Side-chain edits in an antibody Fv modelled against a Fusarium Yippee domain-containing protein

The target was a Yippee domain-containing protein from the Fusarium fujikuroi species complex, and the sequence used may represent one domain of it. The site comprised a helical surface of acidic and hydrophobic residues, together with a cysteine-containing loop and a proline-rich loop. All structures and binding effects described here were computed predictions and would require experiments to confirm them.

Target sequence: MCSIVTINFYCKRCGTYLGNTVEDRKCAAARLGGRNYHRRGPERRTETYRLKWTDCDDCQYEYSVYCDAIRSGISYPIPNPPFN

Starting Fv: VH: EVQLQESGPSLVKPSQTLSLTCSVTGDSFAYKMWSWIRKFPGNKLEYMGYISSLGVTLYHPSLKSRISITRDTSKNQHYLQLSSVTTEDTATYYCANGALSYWGEGTLVTVSA VL: DIVLTQSPATLSVTPGDSVSLSCRASQSVSNNLHWYQQKSHESPRLLIKYASTLVSGIPSRFSGSGSGTDFTLSINSVETEDFGMYFCQQFRTPSLTFGGGTKLEIK

In silico complex, binder last:
């Protein structure tokens, strides 16, 4: 393996941290079947991805509160950021 | 790492107002809901209420006349005020996010003459 | 308000036993039910969300099942660190409520 990449996920709407995954990514030298092609071990990197609010527990709960208010005829401000 | 920390006095006299602060670090603040919960002696949990990302509040019906939850987005803090306290308000008070997946350490507030 | 009734109130077991904790709702909460663990002098810790989804970092010996009004938390082969209080919590309505708890203690 040529790099160990930690991928951090954040909510696109509210910015909450949603967890991570770790990927092993091979470089060209590893694909050519070389041994000991990284004498000091793999490079470690971090990447960030943003997920829709539907993957966010906080946003899903707030959406349910908003929908309950609308269903009950209660005035509720237009959500910002929106649930798109 | 998300951290929520309650602060405020641990002893409050009957008829006074209990005031607590929750400080949030390591997470987004402005676009989230924030909650207060308390645990009575005897391990009973009561959801006290929330403040939404839009500043909308919901309060437990038994507390509605005495409770106020507010926030200051510039300080990453939200606040609990409970007026006219009695000894029955003695509890450990927790702040949490809206989904209740992250809780503060809790602070014991004793209401005693 | 939706009332959640947990049973038994206390469950005394030996490490290695498998156990089930019950939570019953006074009306349907669909799958909008969470399970929490609270050990002495600690804050509640989310174990299971949406009735059956194991939270990342929680040991796989914990599982949840049920929907509607009848829910079960199962612990397969209880370990010494599992002793403490367990609470269910519904979020079907914005007026969130908790069960009365089950104390899991060493026999």

Numbering is sequential along each chain. Binder residues are marked VH or VL, and unmarked residues belong to the target. Each variant was made from the current lead, initially the starting Fv, and compared with it.

The first variant changed G to N at VH position 98, where the CDR-H3 glycine only grazed D58 and Y61. The modelled interface deteriorated sharply, and the edit was dropped. No reliable binding pose emerged. Glycine has no side chain and permits unusual backbone angles, so asparagine may have crowded the helix or strained the loop.

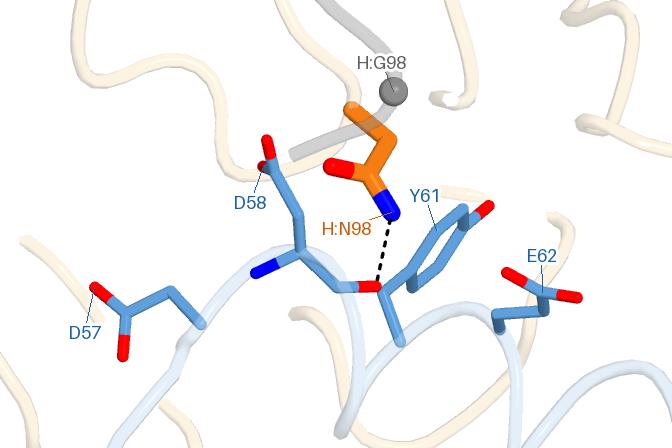
The G to N edit at VH position 98 is shown with D57, D58, Y61 and E62, with the old side chain in gray, the new in orange and target residues in blue. Each close-up shows one of several predicted models, with close polar atoms joined by dashes; the text goes by what most predictions agree on, which may be fewer bonds.

The next variant combined K to A at VH position 32 with Y to F at VH position 102. The lysine lay against C14, hydrogen-bonded to T16 and formed a salt bridge with D58, whereas the tyrosine had no stable contact. A large deterioration of the modelled interface followed, and neither edit was kept. The complex could not be placed with confidence. Losing the lysine's reach and charge was the likelier cause, although the edits were not separated.

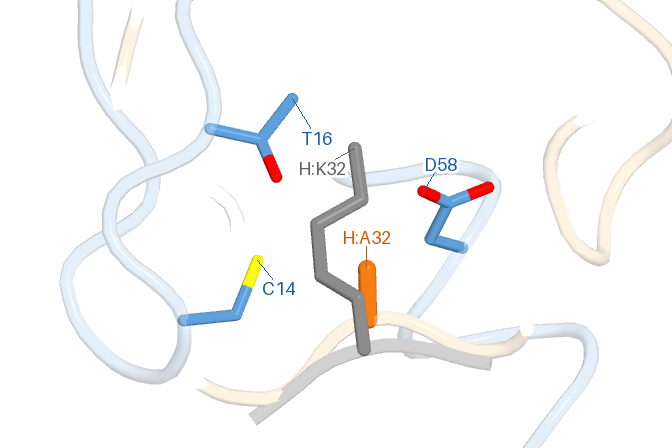
The K to A edit at VH position 32 is shown with C14, T16 and D58.

In CDR-H1, S was changed to N at VH position 28. The serine hydrogen-bonded to the C14 backbone and touched G15. The modelled interface was essentially unchanged, so the starting Fv remained the current lead. Asparagine preserved both interactions and also rested against C14, suggesting that either small polar residue could serve.

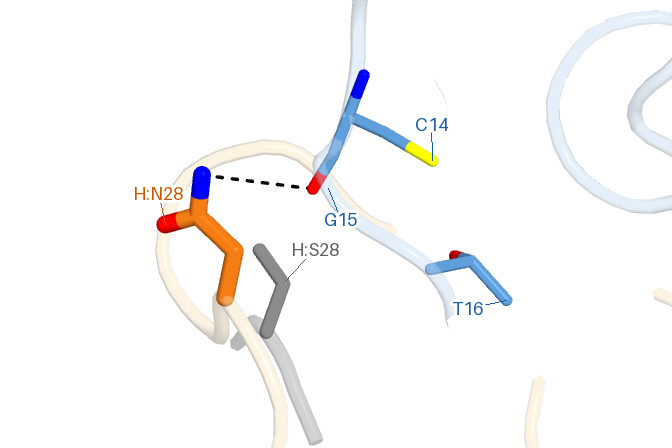
The S to N edit at VH position 28 is shown with C14, G15 and T16.

Four edits were then made together: Y to R at VH position 31, L to V at VH position 54, N to Q at VH position 97 and S to L at VL position 95. VH Y31 contacted C14 and P81, VH L54 lay on Y76 and P77, VH N97 hydrogen-bonded to D58, and VL S95 had no persistent partner. The modelled interface improved, and this variant became the current lead.

Arginine and valine retained their predecessors' contacts, and VL L95 stayed off the target. The longer VH Q97 hydrogen-bonded to T16 as well as D58. Elsewhere, VH S101 bonded to D58, VH Y102 bonded to the Y17 backbone and VH A99 met Y61, while VH S28 lost its hold and VH K32 its bond to T16. Broader CDR-H3 engagement may explain the gain, but no single edit could be credited.

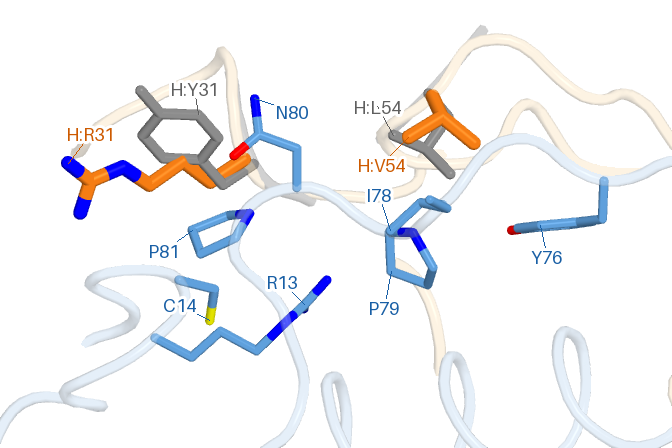
The VH edits L to V at position 54 and Y to R at position 31 are shown with R13, C14, Y76 and I78 to P81.

Another variant carried four VH edits: S to Y at position 53, V to T at position 54, V to S at position 56 and G to D at position 98. The serine hydrogen-bonded to E62, both valines lay against Y76 and P77, and the glycine skirted D58 and Y61. The modelled interface deteriorated greatly, and the set was discarded. No dependable pose remained. Plausible causes included bulk beside E62, polar groups facing nonpolar rings and a negative charge near D58.

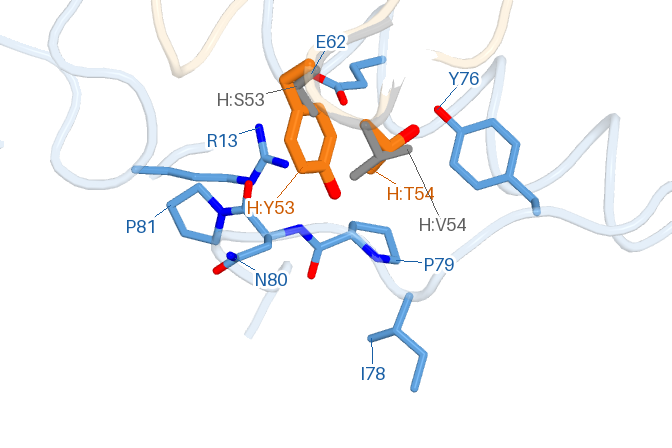
The VH edits S to Y at position 53 and V to T at position 54, overlaid on the earlier pose, are shown with R13, E62, Y76 and I78 to P81.

At VH position 31, R was changed to K, replacing a side chain that rested on C14 and P81. This made little difference to the modelled interface, and arginine was retained. Lysine touched the same residues, probably because both have a long aliphatic stem.

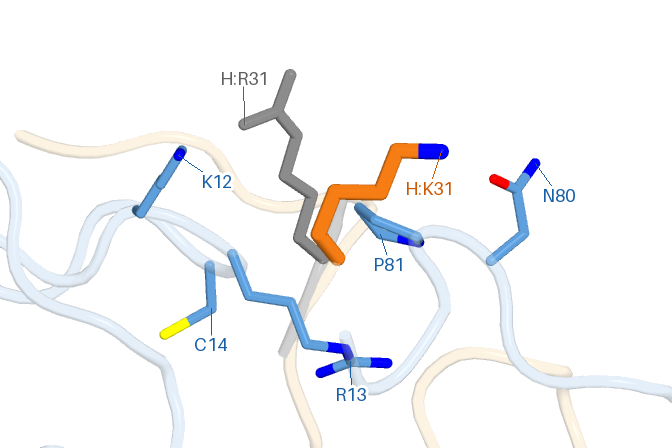
The R to K edit at VH position 31 is shown with K12, R13, C14, N80 and P81.

In CDR-H2, S was changed to T at VH position 52, where the serine hydrogen-bonded to Y76. The modelled interface improved, making this the current lead. Threonine kept that bond, and neighboring VH S53 gained one to R13. The added methyl group may have steadied the loop without sacrificing the hydroxyl.

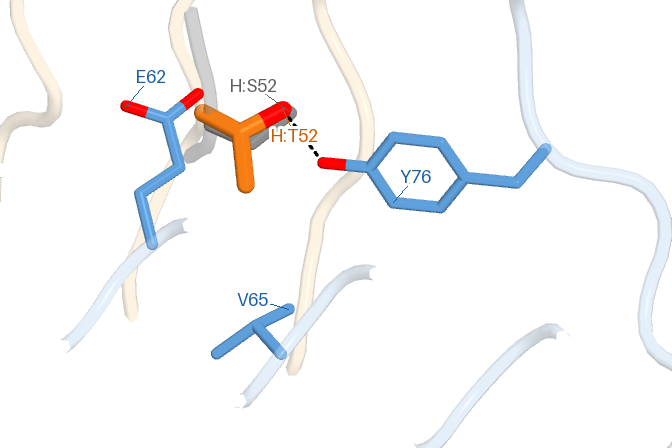
The S to T edit at VH position 52 is shown with E62, V65 and Y76.

The following edit was A to R at VH position 30, a CDR-H1 residue without a stable target contact. The modelled interface held level, and the edit was not adopted. Arginine likewise found no partner. VH A99 shifted from Y61 to D57, VL F91 met Y61 and VH S101 lost its bond to D58, changes that may have offset one another.

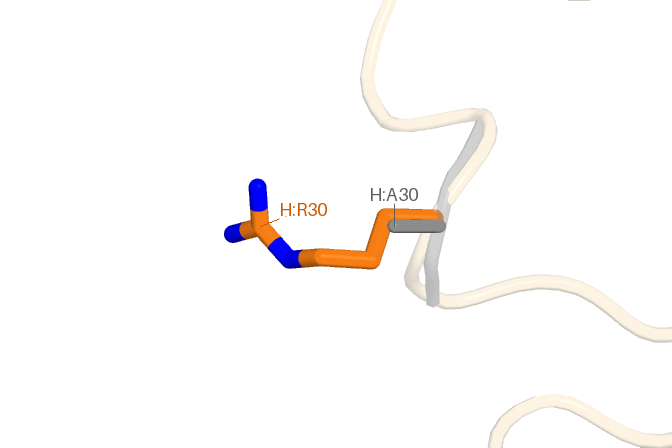
The A to R edit at VH position 30 is shown, with no target residue close enough to be drawn.

G was next changed to K at VH position 98, still only lightly in contact with D58 and Y61. The result was a severe deterioration of the modelled interface, and glycine stayed. No credible pose was obtained. Since even a charge complementary to the acidic helix was not accommodated, space or backbone geometry probably governed this position.

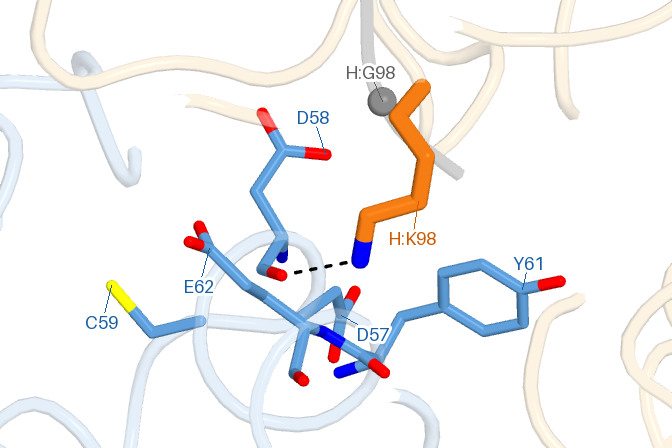
The G to K edit at VH position 98 is shown with D57, D58, C59, Y61 and E62.

At VH position 28, where serine now only brushed C14 and G15, S was changed to T. The modelled interface stayed much the same, as did the current lead. Threonine hydrogen-bonded to the C14 backbone, but VH R31 lost a bond to the R13 backbone, apparently an even exchange.

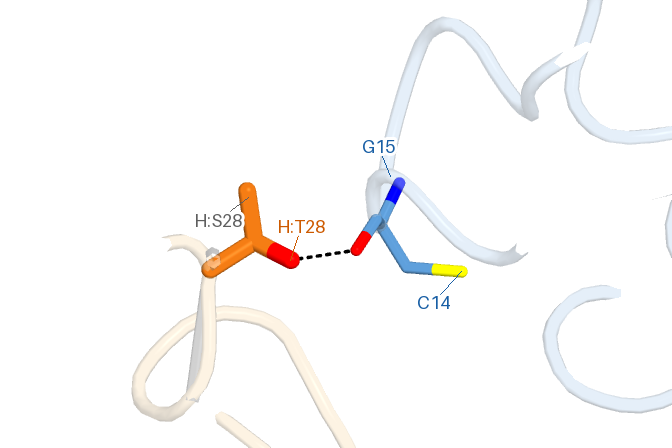
The S to T edit at VH position 28 is shown with C14 and G15.

One variant restored three starting VH residues, with R to Y at position 31, T to S at position 52 and Q to N at position 97, and added N to Y at VL position 32. VH R31 engaged the R13 backbone, C14 and P81, VH T52 bonded to Y76, and VH Q97 bridged T16 and D58, while VL N32 had no steady contact. The modelled interface deteriorated, and the edits were set aside.

VH Y31 kept only P81, VH N97 only D58, and VL Y32 found no partner. VH S52 still bonded to Y76, but VH S53 lost its bond to R13 and its backbone bond to E62. New contacts, including a bond from VH K32 to T16, seemingly did not compensate for the looser hold around R13.

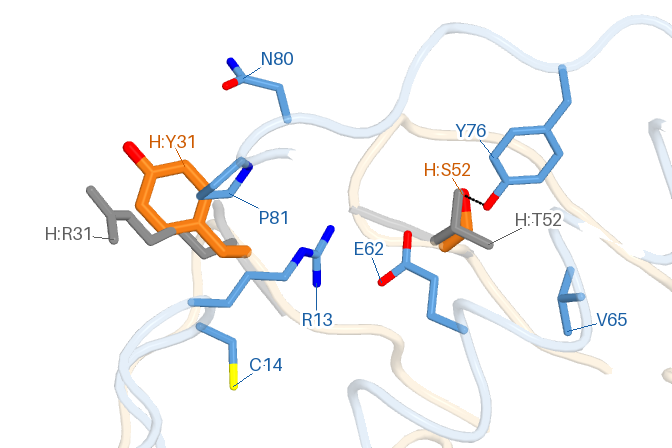
The VH edits R to Y at position 31 and T to S at position 52 are shown with R13, C14, E62, V65, Y76, N80 and P81.

Two earlier edits were then paired: S to N at VH position 28 and A to R at VH position 30. The serine scarcely reached C14 and G15, and the alanine had no lasting contact. Together they improved the modelled interface, and both entered the current lead. VH N28 lay against C14, while VH R30 now rested on N80 and hydrogen-bonded to its backbone. VH T52 gained contact with E62, and VH K32 left T16. Each edit had been neutral alone, albeit in an earlier background for the asparagine, so they may have cooperated in positioning CDR-H1.

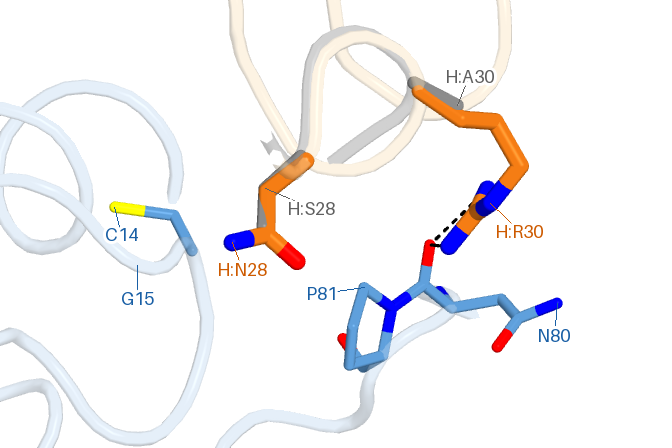
The VH edits S to N at position 28 and A to R at position 30 are shown with C14, G15, N80 and P81.

A further variant changed Y to W at VH position 50, G to S at VH position 98, A to S at VH position 99 and Y to A at VL position 50. VH Y50 covered Y61 and V65, VH G98 grazed D58 and Y61, VH A99 lay on those same residues, and VL Y50 hydrogen-bonded to D57. The modelled interface deteriorated, and none was retained. VH W50 bonded to Y61 and VH S99 added a side-chain bond to D58, but neither packed against Y61. VH S98 hardly touched D58, and VL A50 lost D57. The new bonds probably could not make up for these losses.

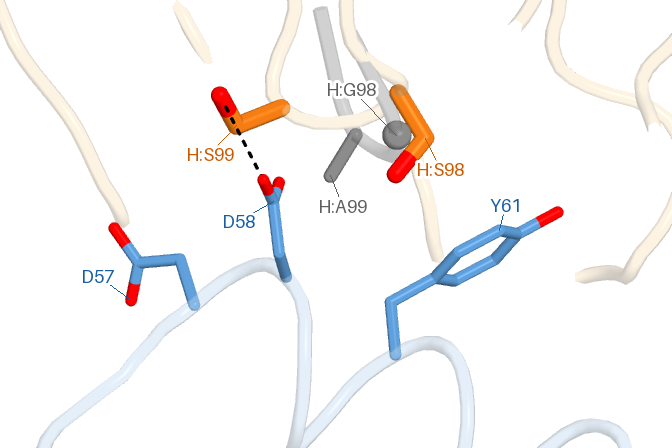
The VH edits A to S at position 99 and G to S at position 98 are shown with D57, D58 and Y61.

Next, M to E at VH position 33 was combined with S to A at VH position 53. The methionine lay across Y61 and E62, and the serine hydrogen-bonded to R13 and E62. The modelled interface deteriorated substantially, and both edits were rejected. The pose could no longer be assigned confidently. Glutamate may have repelled E62, while alanine lacked the bonding hydroxyl, and either could have been responsible.

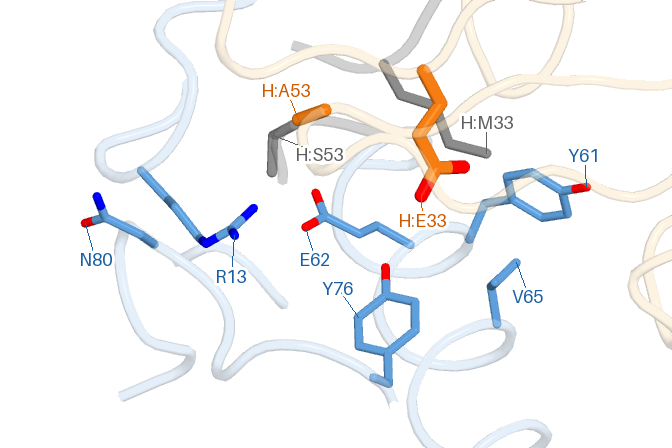
The VH edits M to E at position 33 and S to A at position 53 are shown with R13, Y61, E62, V65, Y76 and N80.

The next set comprised Y to T at VH position 50, S to R at VH position 101, Y to P at VH position 102 and L to E at VL position 96. VH Y50 contacted Y61 and V65, VH S101 bonded to D58, VH Y102 bonded to the Y17 backbone, and VL L96 touched Y61. These edits left the current lead in place, as the modelled interface deteriorated. None of the new VH residues held a target contact, although VL E96 still reached Y61 and VH L58 met V65. The accumulated losses were the likely cause.

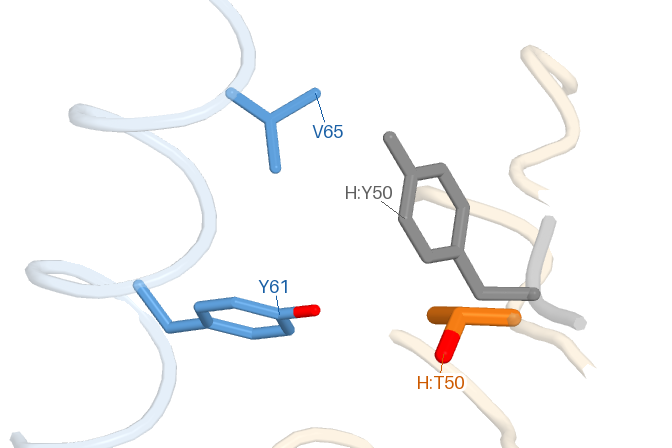
The Y to T edit at VH position 50 is shown with Y61 and V65.

On its own, Y was changed to I at VH position 50, replacing the ring that spanned Y61 and V65. No appreciable change in the modelled interface resulted, and tyrosine was kept. Isoleucine retained Y61 but not V65, and VH Y47 gained a hydrogen bond to Y61, while some contacts with R13, P77 and N80 lapsed. An aromatic ring therefore seemed dispensable here.

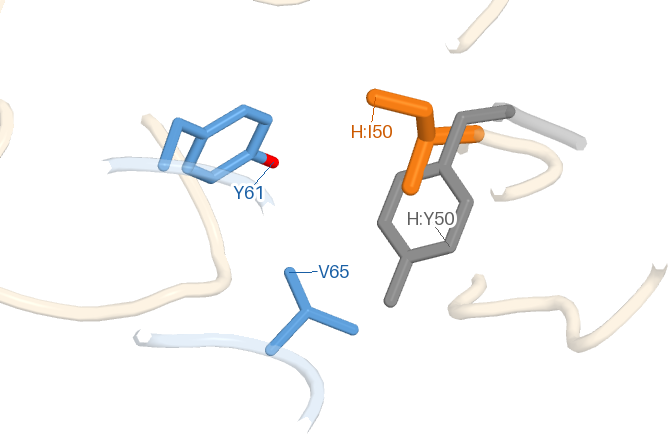
The Y to I edit at VH position 50 is shown with Y61 and V65.

V to S at VH position 54 was paired with L to R at VL position 96. The valine by now contacted Y76, P77, P79 and N80, and the leucine lay against Y61. The modelled interface deteriorated markedly, and the pair was dropped. Serine retained only Y76, while arginine still touched Y61, joined by VL F91. Lost packing on the proline-rich loop and a charge in a nonpolar setting could each have contributed.

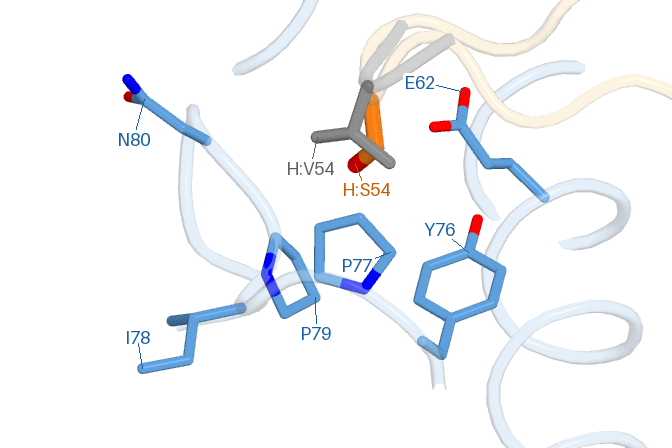
The V to S edit at VH position 54 is shown with E62 and Y76 to N80.

The best design overall was the lead that acquired VH N28 and R30, and it also carried VH R31, T52, V54 and Q97 and VL L95. Its modelled interface was greatly improved over the start and was predicted with confidence.

Final Fv: VH: EVQLQESGPSLVKPSQTLSLTCSVTGDNFRRKMWSWIRKFPGNKLEYMGYITSVGVTLYHPSLKSRISITRDTSKNQHYLQLSSVTTEDTATYYCAQGALSYWGEGTLVTVSA VL: DIVLTQSPATLSVTPGDSVSLSCRASQSVSNNLHWYQQKSHESPRLLIKYASTLVSGIPSRFSGSGSGTDFTLSINSVETEDFGMYFCQQFRTPLLTFGGGTKLEIK

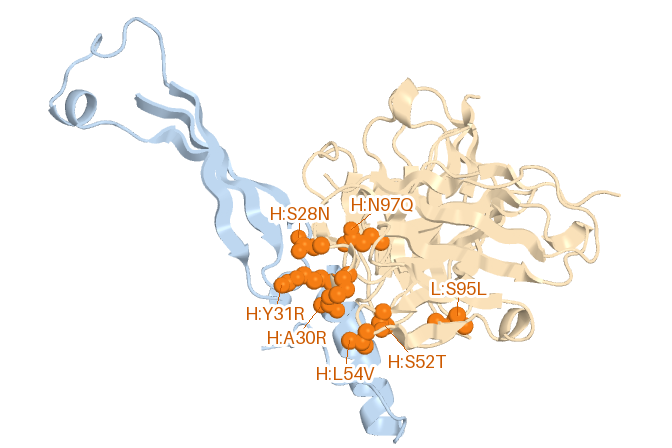
The final complex is shown with the target in pale blue, the binder in pale orange and side chains differing from the start as orange spheres.

Overall, the predictions favored hydrogen-bond donors around the helix's acidic residues: VH Q97 and S101 at D58, VH S53 at E62, and VL K49 and Y50 at D57. They favored hydrophobic cover for Y61 from VH M33, VH A99, VL L96 and tyrosine or isoleucine at VH position 50. The proline-rich loop was best matched by nonpolar VH V54 and V56, with threonine at VH position 52 bonding to Y76. In CDR-H1, the preferred arrangement paired VH N28 with VH R30, which reached N80, and kept long basic residues at VH positions 31 and 32 against C14.

The predictions disfavored replacing VH G98, most clearly with asparagine or lysine. On the less certain evidence of combined edits, they also argued against shortening VH K32 or VL Y50, replacing VH S53, placing acidic residues beside D58 or E62, making VH V54 polar and introducing charge at VL position 96.